# Fitting an antibody to a proline-rich patch on FabZ

An asparagine sits on a loop between two nearby prolines, a polar side chain in a patch crowded with rings. It belongs to our target, the 3-hydroxyacyl-ACP dehydratase FabZ from Nitrospinota, and the binder is an antibody Fv. Every structure and change in binding described here comes from computation, not measurement.

Target: MSQDFLKYIPHRPPFLFVDRVIEETDDTIKTLKKIDPNEPFFAGHYPGSPIMPGVLIFESIFQAGAIMMGKRIATESRIPVLTRVNNIKLKHAVYPGDTMKIEVTLKDLVSTAAYMSGKASVNGKIAVTLEFSAMLIEKTR

Starting design: VH: QVQLQESGPGLVKPSQTLSLTCSFSGFSISSSSLSAGWIRQPSGKGLEWLAHIVHYGYTTYNPSLKSRLTISKDTSKNQVSLKITSVTAADTAVYFCAHQDILKSAFAYWGQGTLVTVSS VL: DIQMTQSTSSLSASVGDRVTITCRASQSIVLYLNWYQQKPGKAVKLLIYYASNLQSGVPSRFSGSGSGTDYTLTISSLQQEDFATYFCQQSFDSPYTFGQGTKLEIK

The two are predicted to dock like this:
């Protein structure tokens, strides 16, 4: 199951922030990402004080949401395109060696807009929560 | 051009500490892209990853050698070193250092290797 | 620990042959798979990184494929200089383990 997710998203190493899908339903997905000490972004973020960039935690959440939506619309010609990110709360830092657990919930699908909530946690502590939306648009050639 | 050269004792007696040094040329080990590792190969056998050090100092070790390994770097000498304590005949191997290209997550440049024999 | 298995330890082939070498991981490594070439008396050479990306300077007859737990290295038309030992290696999680190697010999 965990490897199948690559067919639903175009992201690949070194810009892939999902290692495995651990659970999913029609409206939820849970994924894991181990934060390898060798991740290239630690070279510059921050020298002498490696901390995972908050925006990359968001990216892991977005990629998990993209897998969930990609499966849901797999027989369609449409793709989800991120439109808004709201209500971002950054509560705890993520460090080299941590394993992030990501959970995304589809809150509503209204016409062509999908509304989702997401969170990232490490060792049971919430690192990030946010809300986000995507528009389902026809694939551009 | 990045080049790596291993330097070691050649012969070590059992129970002693094996010390190896990798010298870099054409590249500074203080670079934020440096990641270096040690790999060994016993005669006629496969490759075994031993240890890794990242530019900011995070070290990772193969648990099969437990706490016998120490990897370190010396930026003033442009060198990375490996120590293996309490050696036995099982530690006889060719020892390689390698530079990991962190964007590829792969050992892109290797030294030629240095043979270390553990013998009485 | 992630075990990397190359089920074939030795393979005989002739110049011009298409050769496939396989590698299996004990769990999904999500494309974090590298291939190396080792010749006696020479430094180990990176061939393929991230399962399918060709390292600079490596001939286009080499290619990699696979996903999840199963990966392959293919040489489309074997050349005299390709007789060597080939290792896969996972870079997904520490310890970064190697396969046992596949020695490619001239027939």
């Amino acid at each position: 199951m965990s490897q199948d997710f690559l067919k639903y998203i175009p992201h690949r190493p070194p810009f892939l922030f999902v290692d495995r899908v651990i659970e999913e339903t029609d409206d939820t997905i849970k994924t894991l990402k181990k934060i390898d000490p060798n991740e290239p972004f630690f070279a510059g973020h921050y020298p002498g004080s490696p901390i995972m960039p908050g925006v990359l935690i968001f990216e892991s959440i977005f990629q998990a949401g993209a897998i969930m939506m990609g499966k849901r619309i797999a027989t369609e010609s449409r793709i989800p395109v991120l439109t808004r990110v709201n209500n971002i709360k950054l509560k705890h830092a993520v460090y080299p060696g941590d394993t992030m657990k990501i959970e995304v919930t589809l809150k509503d699908l209204v016409s062509t807009a999908a509304y989702m909530s997401g969170k990232a946690s490490v060792n049971g502590k919430i690192a990030v929560t946010l809300e986000f939306s995507a528009m389902l648009i026809e694939k551009t050639r | 051009q990045v080049q790596l050269q291993e330097s070691g004792p050649g012969l070590v007696k059992p129970s002693q500490t094996l010390s190896l040094t990798c010298s870099f040329s054409g590249f500074s080990i203080s670079s934020s892209s440096l990641s270096a590792g040690w790999i060994r190969q016993p005669s006629g056998k496969g490759l075994e990853w031993l240890a890794h050090i990242v530019h900011y100092g995070y070290t990772t070790y193969n648990p099969s050698l437990k706490s016998r390994l120490t990897i370190s770097k010396d930026t003033s000498k442009n060198q990375v070193s490996l120590k293996i304590t309490s050696v036995t005949a099982a530690d006889t191997a060719v020892y390689f250092c390698a530079h990991q290209d962190i964007l590829k997550s792969a050992f892109a440049y290797w030294g030629q290797g240095t043979l270390v024999t553990v013998s009485s | 620990d992630i075990q990397m298995t190359q089920s074939t330890s030795s393979l005989s082939a002739s110049v011009g042959d298409r050769v496939t070498i396989t590698c299996r991981a004990s769990q999904s490594i999500v494309l974090y798979l590298n291939w190396y070439q080792q010749k006696p008396g020479k430094a180990v050479k990176l061939l393929i990184y991230y399962a399918s990306n060709l390292q600079s300077g490596v001939p286009s007859r080499f290619s990699g494929s696979g996903s999840g737990t199963d990966y392959t290295l293919t040489i489309s038309s074997l050349q005299q200089e390709d007789f060597a030992t080939y290792f896969c290696q996972q870079s997904f999680d520490s310890p970064y383990t190697f396969g046992q190697g596949t020695k490619l010999e001239i027939k």

Numbering runs sequentially along each chain, without an antibody scheme. Binder residues are marked heavy or light, and the starting design is our first lead.

## Round 1

Problem: Do heavy His52 to Asn, light Val30 to His and light Phe92 to Tyr strengthen the binder's hold?

Solution: No, predicted binding gets far weaker. Light Val30 and Phe92 originally rest against target Asp19, while heavy His52 grazes target Asn38. The variant has no reliable pose, so the cause is unclear.

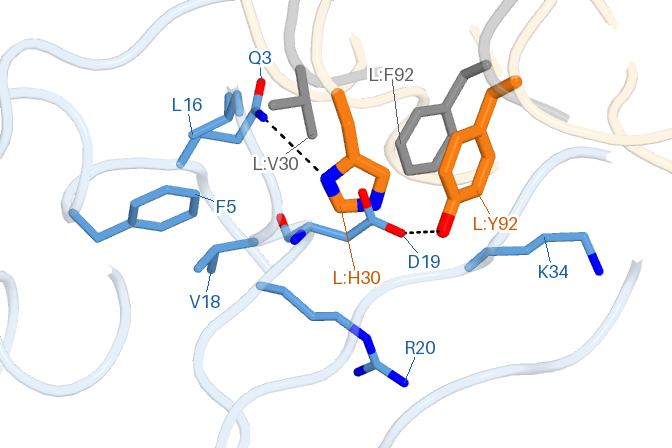
Light Val30 to His and Phe92 to Tyr (old side chains gray, new orange), with target residues including Phe5 and Asp19 in blue. Throughout, dashed lines are the polar contacts of just the one model drawn; a bond that most other predictions lack is treated as absent in the text.

## Round 2

Problem: What is expected from light Leu31 to Ser, Tyr50 to Ile and Asp93 to Glu?

Solution: Binding is predicted to be greatly impaired. Light Ser31 loses target Pro13 and only brushes Leu6, light Ile50 loses target Pro14, and light Glu93 drops the salt bridge to target Lys34. Both lost nonpolar packing and lost charge pairing may contribute.

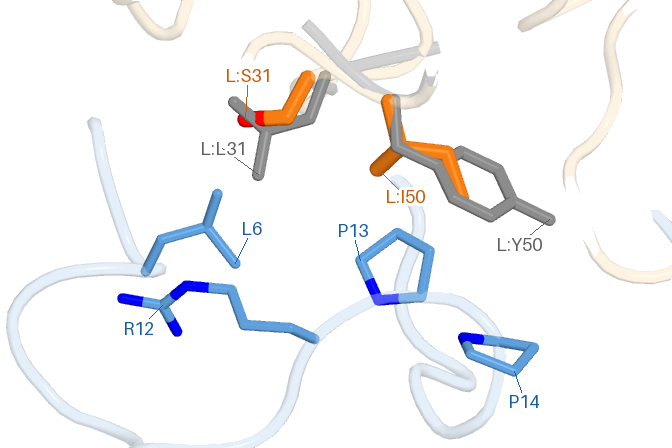
Light Leu31 to Ser and Tyr50 to Ile, with target Leu6, Pro13 and Pro14.

## Round 3

Problem: Would a variant with heavy Tyr56 to Leu, light Val30 to Tyr and light Tyr32 to Met bind better or worse?

Solution: Far worse, by prediction, with no dependable pose. In the current lead, heavy Tyr56 hydrogen bonds to the target's Pro37 backbone and nestles against Phe42, Pro50 and Pro96. Light Tyr32 covers target Pro13. Aromatic rings pack well on prolines, so removing two may hurt.

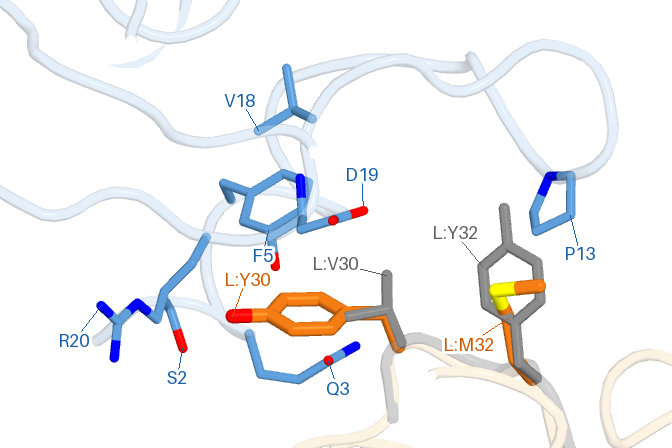
Light Val30 to Tyr and Tyr32 to Met, overlaid on the earlier pose, with target Pro13 and Asp19.

## Round 4

Problem: Do heavy Tyr58 to Asn, heavy Leu103 to Phe and light Tyr96 to Phe tighten the grip?

Solution: No, modelled binding weakens sharply. Beforehand, heavy Tyr58 lies against target Pro37 and Pro96, heavy Leu103 meets target Pro40, and light Tyr96 hydrogen bonds to target Asp36. The new contacts are too uncertain to assign blame.

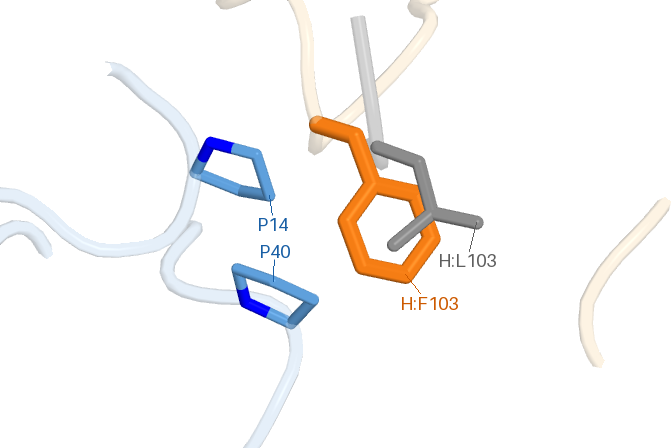
Heavy Leu103 to Phe, with target Pro14 and Pro40.

## Round 5

Problem: What is the forecast for heavy Val54 to Tyr, heavy Tyr58 to Trp and light Phe92 to His?

Solution: Expected binding falls far below the current lead's. Both heavy positions border target Pro37, where larger rings might crowd each other, though no trustworthy pose confirms this.

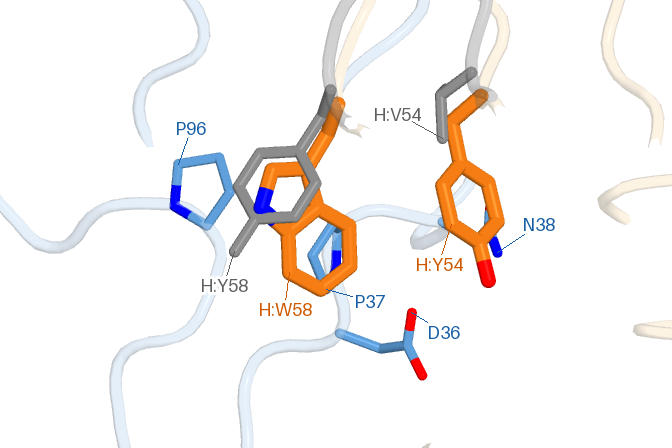
Heavy Val54 to Tyr and Tyr58 to Trp, overlaid on the earlier pose, with target Pro37, Asn38 and Pro96.

## Round 6

Problem: Would the variant with heavy Ser32 to Asn, His52 to Asn and Tyr56 to Phe bind the target better or worse than the current lead?

Solution: Worse, as computed. Heavy Phe56 keeps the ring packing but lacks the hydroxyl that bonds to target Pro37, and heavy Asn32 loses target Ala43. New contacts from heavy Val54 and His55 apparently fail to compensate.

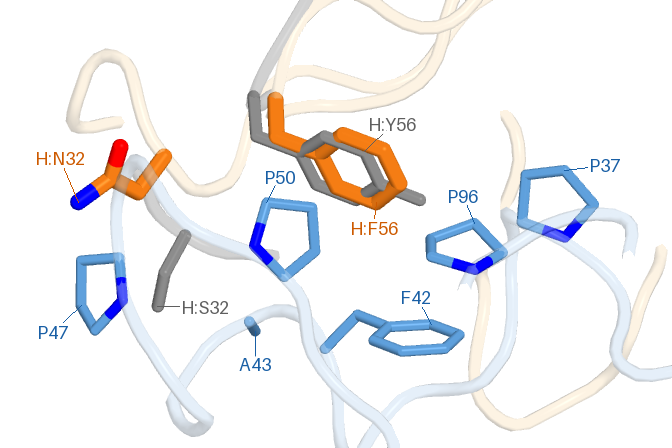
Heavy Tyr56 to Phe and Ser32 to Asn, with target Pro37, Phe42 and Ala43.

## Round 7

Problem: Does light Tyr96 to Ile strengthen binding?

Solution: No, predicted binding stays roughly where it was. The hydrogen bond to target Asp36 disappears without replacement, suggesting that tyrosine contributes little here. The starting design remains the current lead.

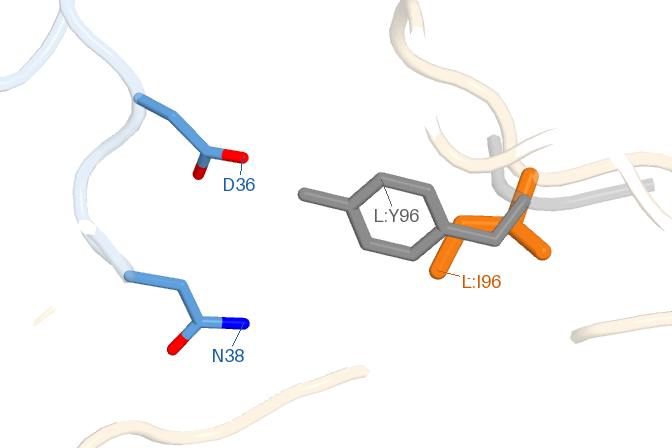
Light Tyr96 to Ile, with target Asp36 and Asn38.

## Round 8

Problem: What should we expect from heavy Ser33 to Glu, heavy Asp101 to Asn and light Tyr96 to Arg?

Solution: Predicted binding improves, and all three substitutions carry forward. Light Arg96 replaces the hydrogen bond to target Asp36 with a salt bridge. Charge pairing is a plausible explanation, since neither heavy position steadily touches the target before or after, but no substitution is tested alone.

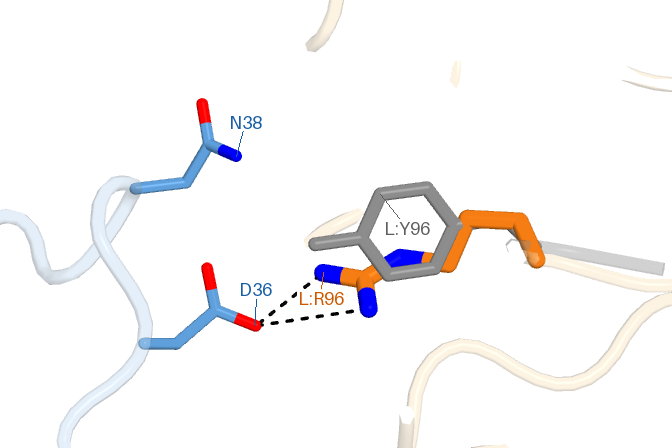
Light Tyr96 to Arg, with target Asp36 and Asn38.

## Round 9

Problem: Would the heavy Gln100 to Met variant bind better or worse?

Solution: Better, in the model, and it becomes the current lead. Heavy Gln100 starts out hydrogen bonded to target Asn38 but by now only skims it. Methionine packs against that asparagine, and its flexible, nonpolar chain probably fills the space better than an underused amide.

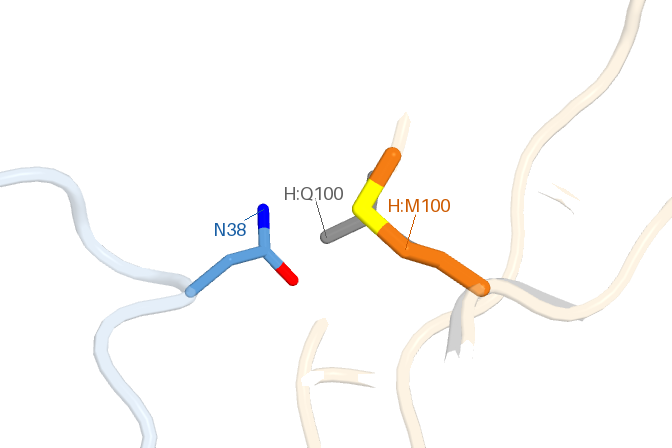
Heavy Gln100 to Met, with target Asn38.

## Round 10

Problem: Does light Val30 to Phe give a firmer hold?

Solution: No, computed binding is much weaker, and no clear pose emerges. The valine lightly touches target Phe5, Leu6, Pro13, Leu16 and Asp19. With neighbours all around, there may be no room for a ring.

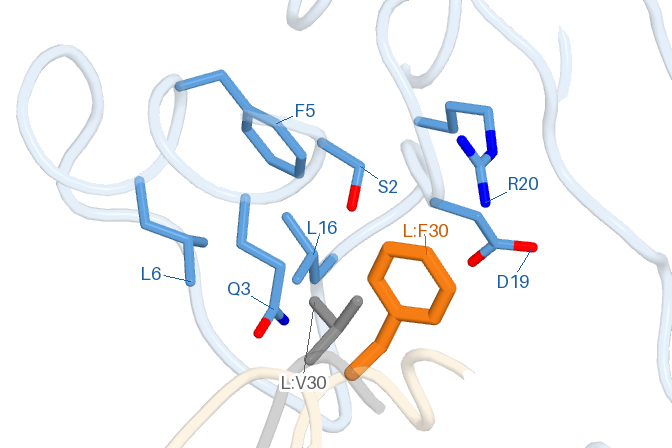
Light Val30 to Phe, with target Phe5, Leu6, Leu16 and Asp19.

## Round 11

Problem: How are heavy Ser32 to Asp, light Tyr32 to Ser and light Tyr50 to Leu expected to fare?

Solution: Predicted binding is severely impaired. In the current lead, heavy Ser32 hydrogen bonds to the target's Ala43 backbone, and the light tyrosines together cover target Pro13 and Pro14. Added charge or lost rings could be responsible, but the variant's placement is uncertain.

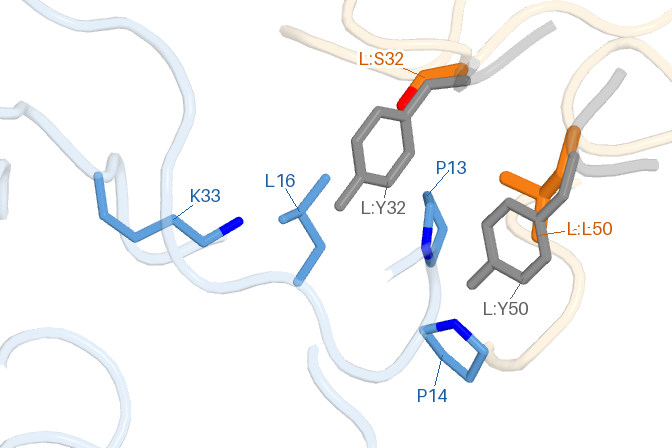
Light Tyr50 to Leu and Tyr32 to Ser, with target Pro13 and Pro14.

## Round 12

Problem: Would the heavy Ser32 to Thr variant bind better or worse?

Solution: Neither; predicted binding is about the same, so serine stays. Threonine preserves the hydrogen bond to target Ala43 and, with its extra methyl group, also reaches target Pro47, to no clear benefit.

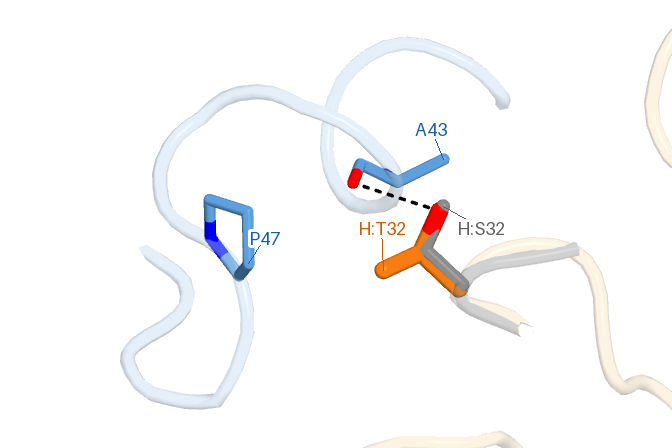
Heavy Ser32 to Thr, with target Ala43 and Pro47.

## Round 13

Problem: Do light Leu31 to Phe, Asp93 to Trp and Arg96 to Leu strengthen the interaction?

Solution: No, modelled binding drops steeply, without a credible pose. Leucine cannot keep the salt bridge to target Asp36, and the new rings may be too bulky beside target Leu6, Pro13 and Lys34.

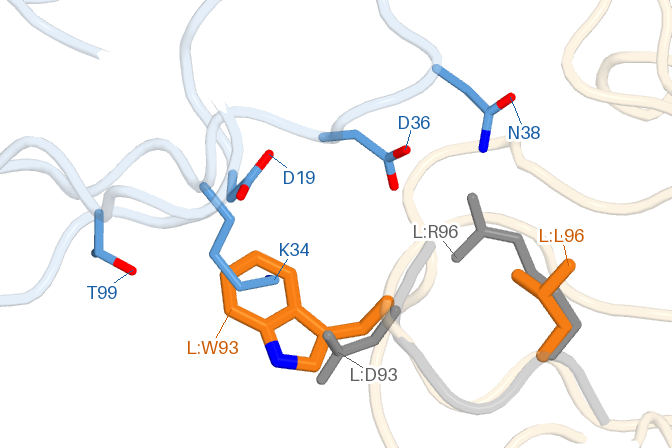
Light Asp93 to Trp and Arg96 to Leu, overlaid on the earlier pose, with target Lys34 and Asp36.

## Round 14

Problem: What is the outlook for heavy Tyr56 to Val, light Ser28 to Val and light Arg96 to Leu?

Solution: Binding is expected to be far poorer, and the pose is unresolved. The substitutions remove the ring against target Phe42, the serine against target Gln3 and the charge facing target Asp36. Any of these could matter.

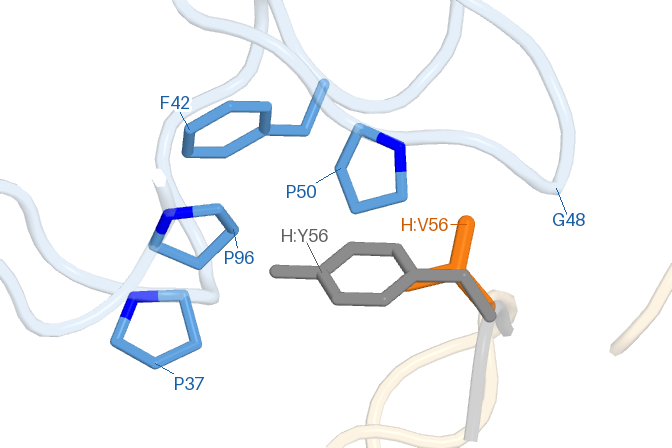
Heavy Tyr56 to Val, overlaid on the earlier pose, with target Pro37, Phe42, Pro50 and Pro96.

## Round 15

Problem: Would a variant carrying heavy Tyr58 to Leu, heavy Leu103 to Met and light Phe92 to Gly bind better or worse than the current lead?

Solution: Much worse, by prediction. Heavy Leu58 keeps target Pro37 but loses Pro96, and light Gly92 loses target Asp19. Heavy Met103 still meets target Pro40, making the missing rings the likelier cause.

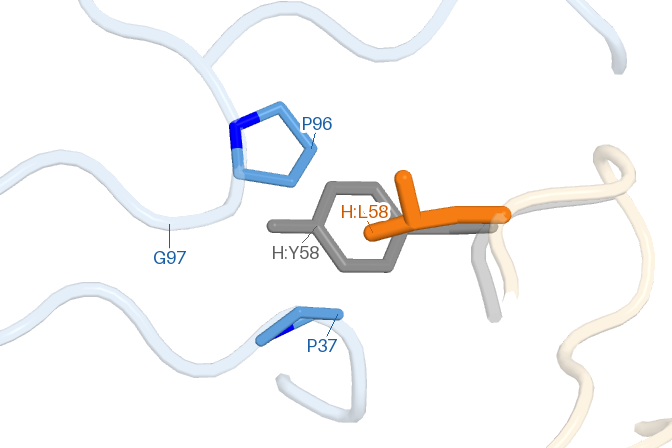
Heavy Tyr58 to Leu, with target Pro37 and Pro96.

## Round 16

Problem: Does light Val30 to Tyr improve the binder's hold?

Solution: No, computed binding is far weaker, with no settled pose. Like phenylalanine, tyrosine probably overfills the space among target Phe5, Leu6 and Asp19. This substitution alone could account for round 3.

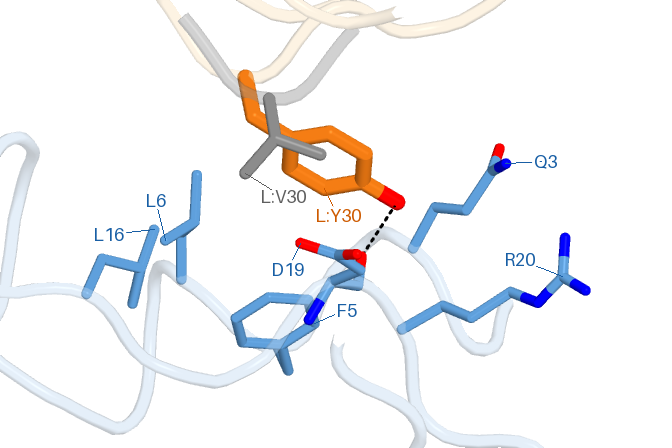
Light Val30 to Tyr, with target Phe5, Leu6 and Asp19.

## Round 17

Problem: What is expected from heavy Ser32 to Thr, heavy Leu103 to Tyr and light Leu31 to Val?

Solution: Predicted binding improves, and all three are kept. Heavy Thr32 adds target Pro47, while heavy Tyr103 sets a ring on target Pro40. Light Val31 keeps target Pro13 but releases Leu6; nearby, light Val30 settles onto target Asp19 and light Tyr50 leaves target Pro14. Threonine alone is neutral in round 12, so the gain presumably involves the other substitutions or the combination.

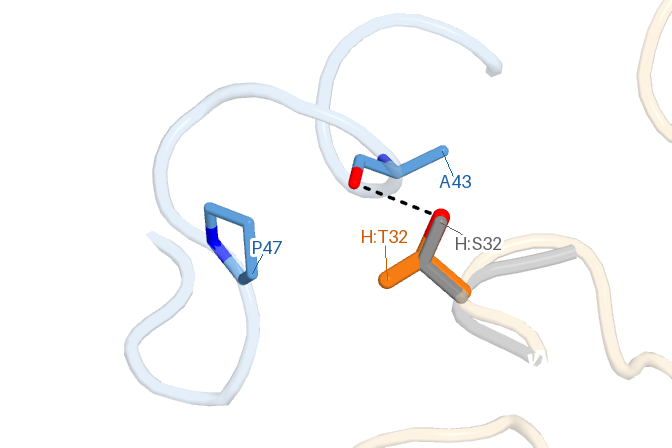
Heavy Ser32 to Thr, with target Ala43 and Pro47.

## What the predictions favor

The round 17 design is the overall best, with a confidently modelled interface and far better predicted binding than the start. It carries heavy Thr32, Glu33, Met100, Asn101 and Tyr103, plus light Val31 and Arg96.

Final design: VH: QVQLQESGPGLVKPSQTLSLTCSFSGFSISSTELSAGWIRQPSGKGLEWLAHIVHYGYTTYNPSLKSRLTISKDTSKNQVSLKITSVTAADTAVYFCAHMNIYKSAFAYWGQGTLVTVSS VL: DIQMTQSTSSLSASVGDRVTITCRASQSIVVYLNWYQQKPGKAVKLLIYYASNLQSGVPSRFSGSGSGTDYTLTISSLQQEDFATYFCQQSFDSPRTFGQGTKLEIK

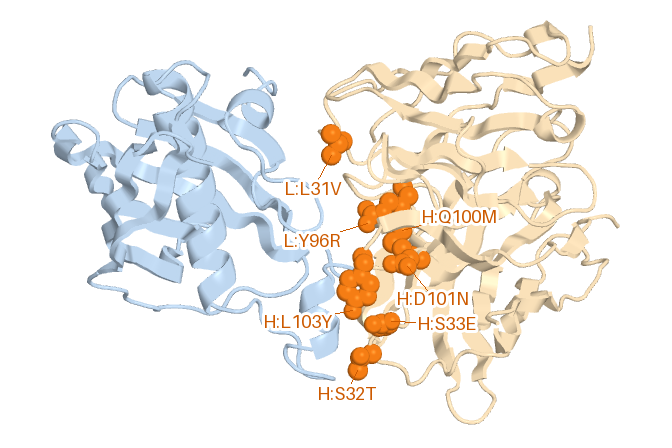
The final complex, with the target pale blue, the binder pale orange and side chains changed from the start as orange spheres.

Around target Asn38, the predictions favor methionine at heavy 100, the only gain isolated by a single substitution, alongside hydrogen bonds from heavy Ser35 and His52. Arginine at light 96 appears to suit target Asp36, and either serine or threonine at heavy 32 serves the target's Ala43 backbone.

For the target's prolines, the favored design uses tyrosines: heavy 56 and 58 on Pro37 and Pro96, heavy 103 on Pro40, and light 32 and 50 on Pro13. Light Phe92 adds a ring against target Asp19. Variants that strip away rings at heavy 56 or 58, or light 32, 50 or 92, are predicted to fare badly, though always alongside other substitutions. The clearest thing to avoid is an aromatic side chain at light 30, where the predictions favor compact valine.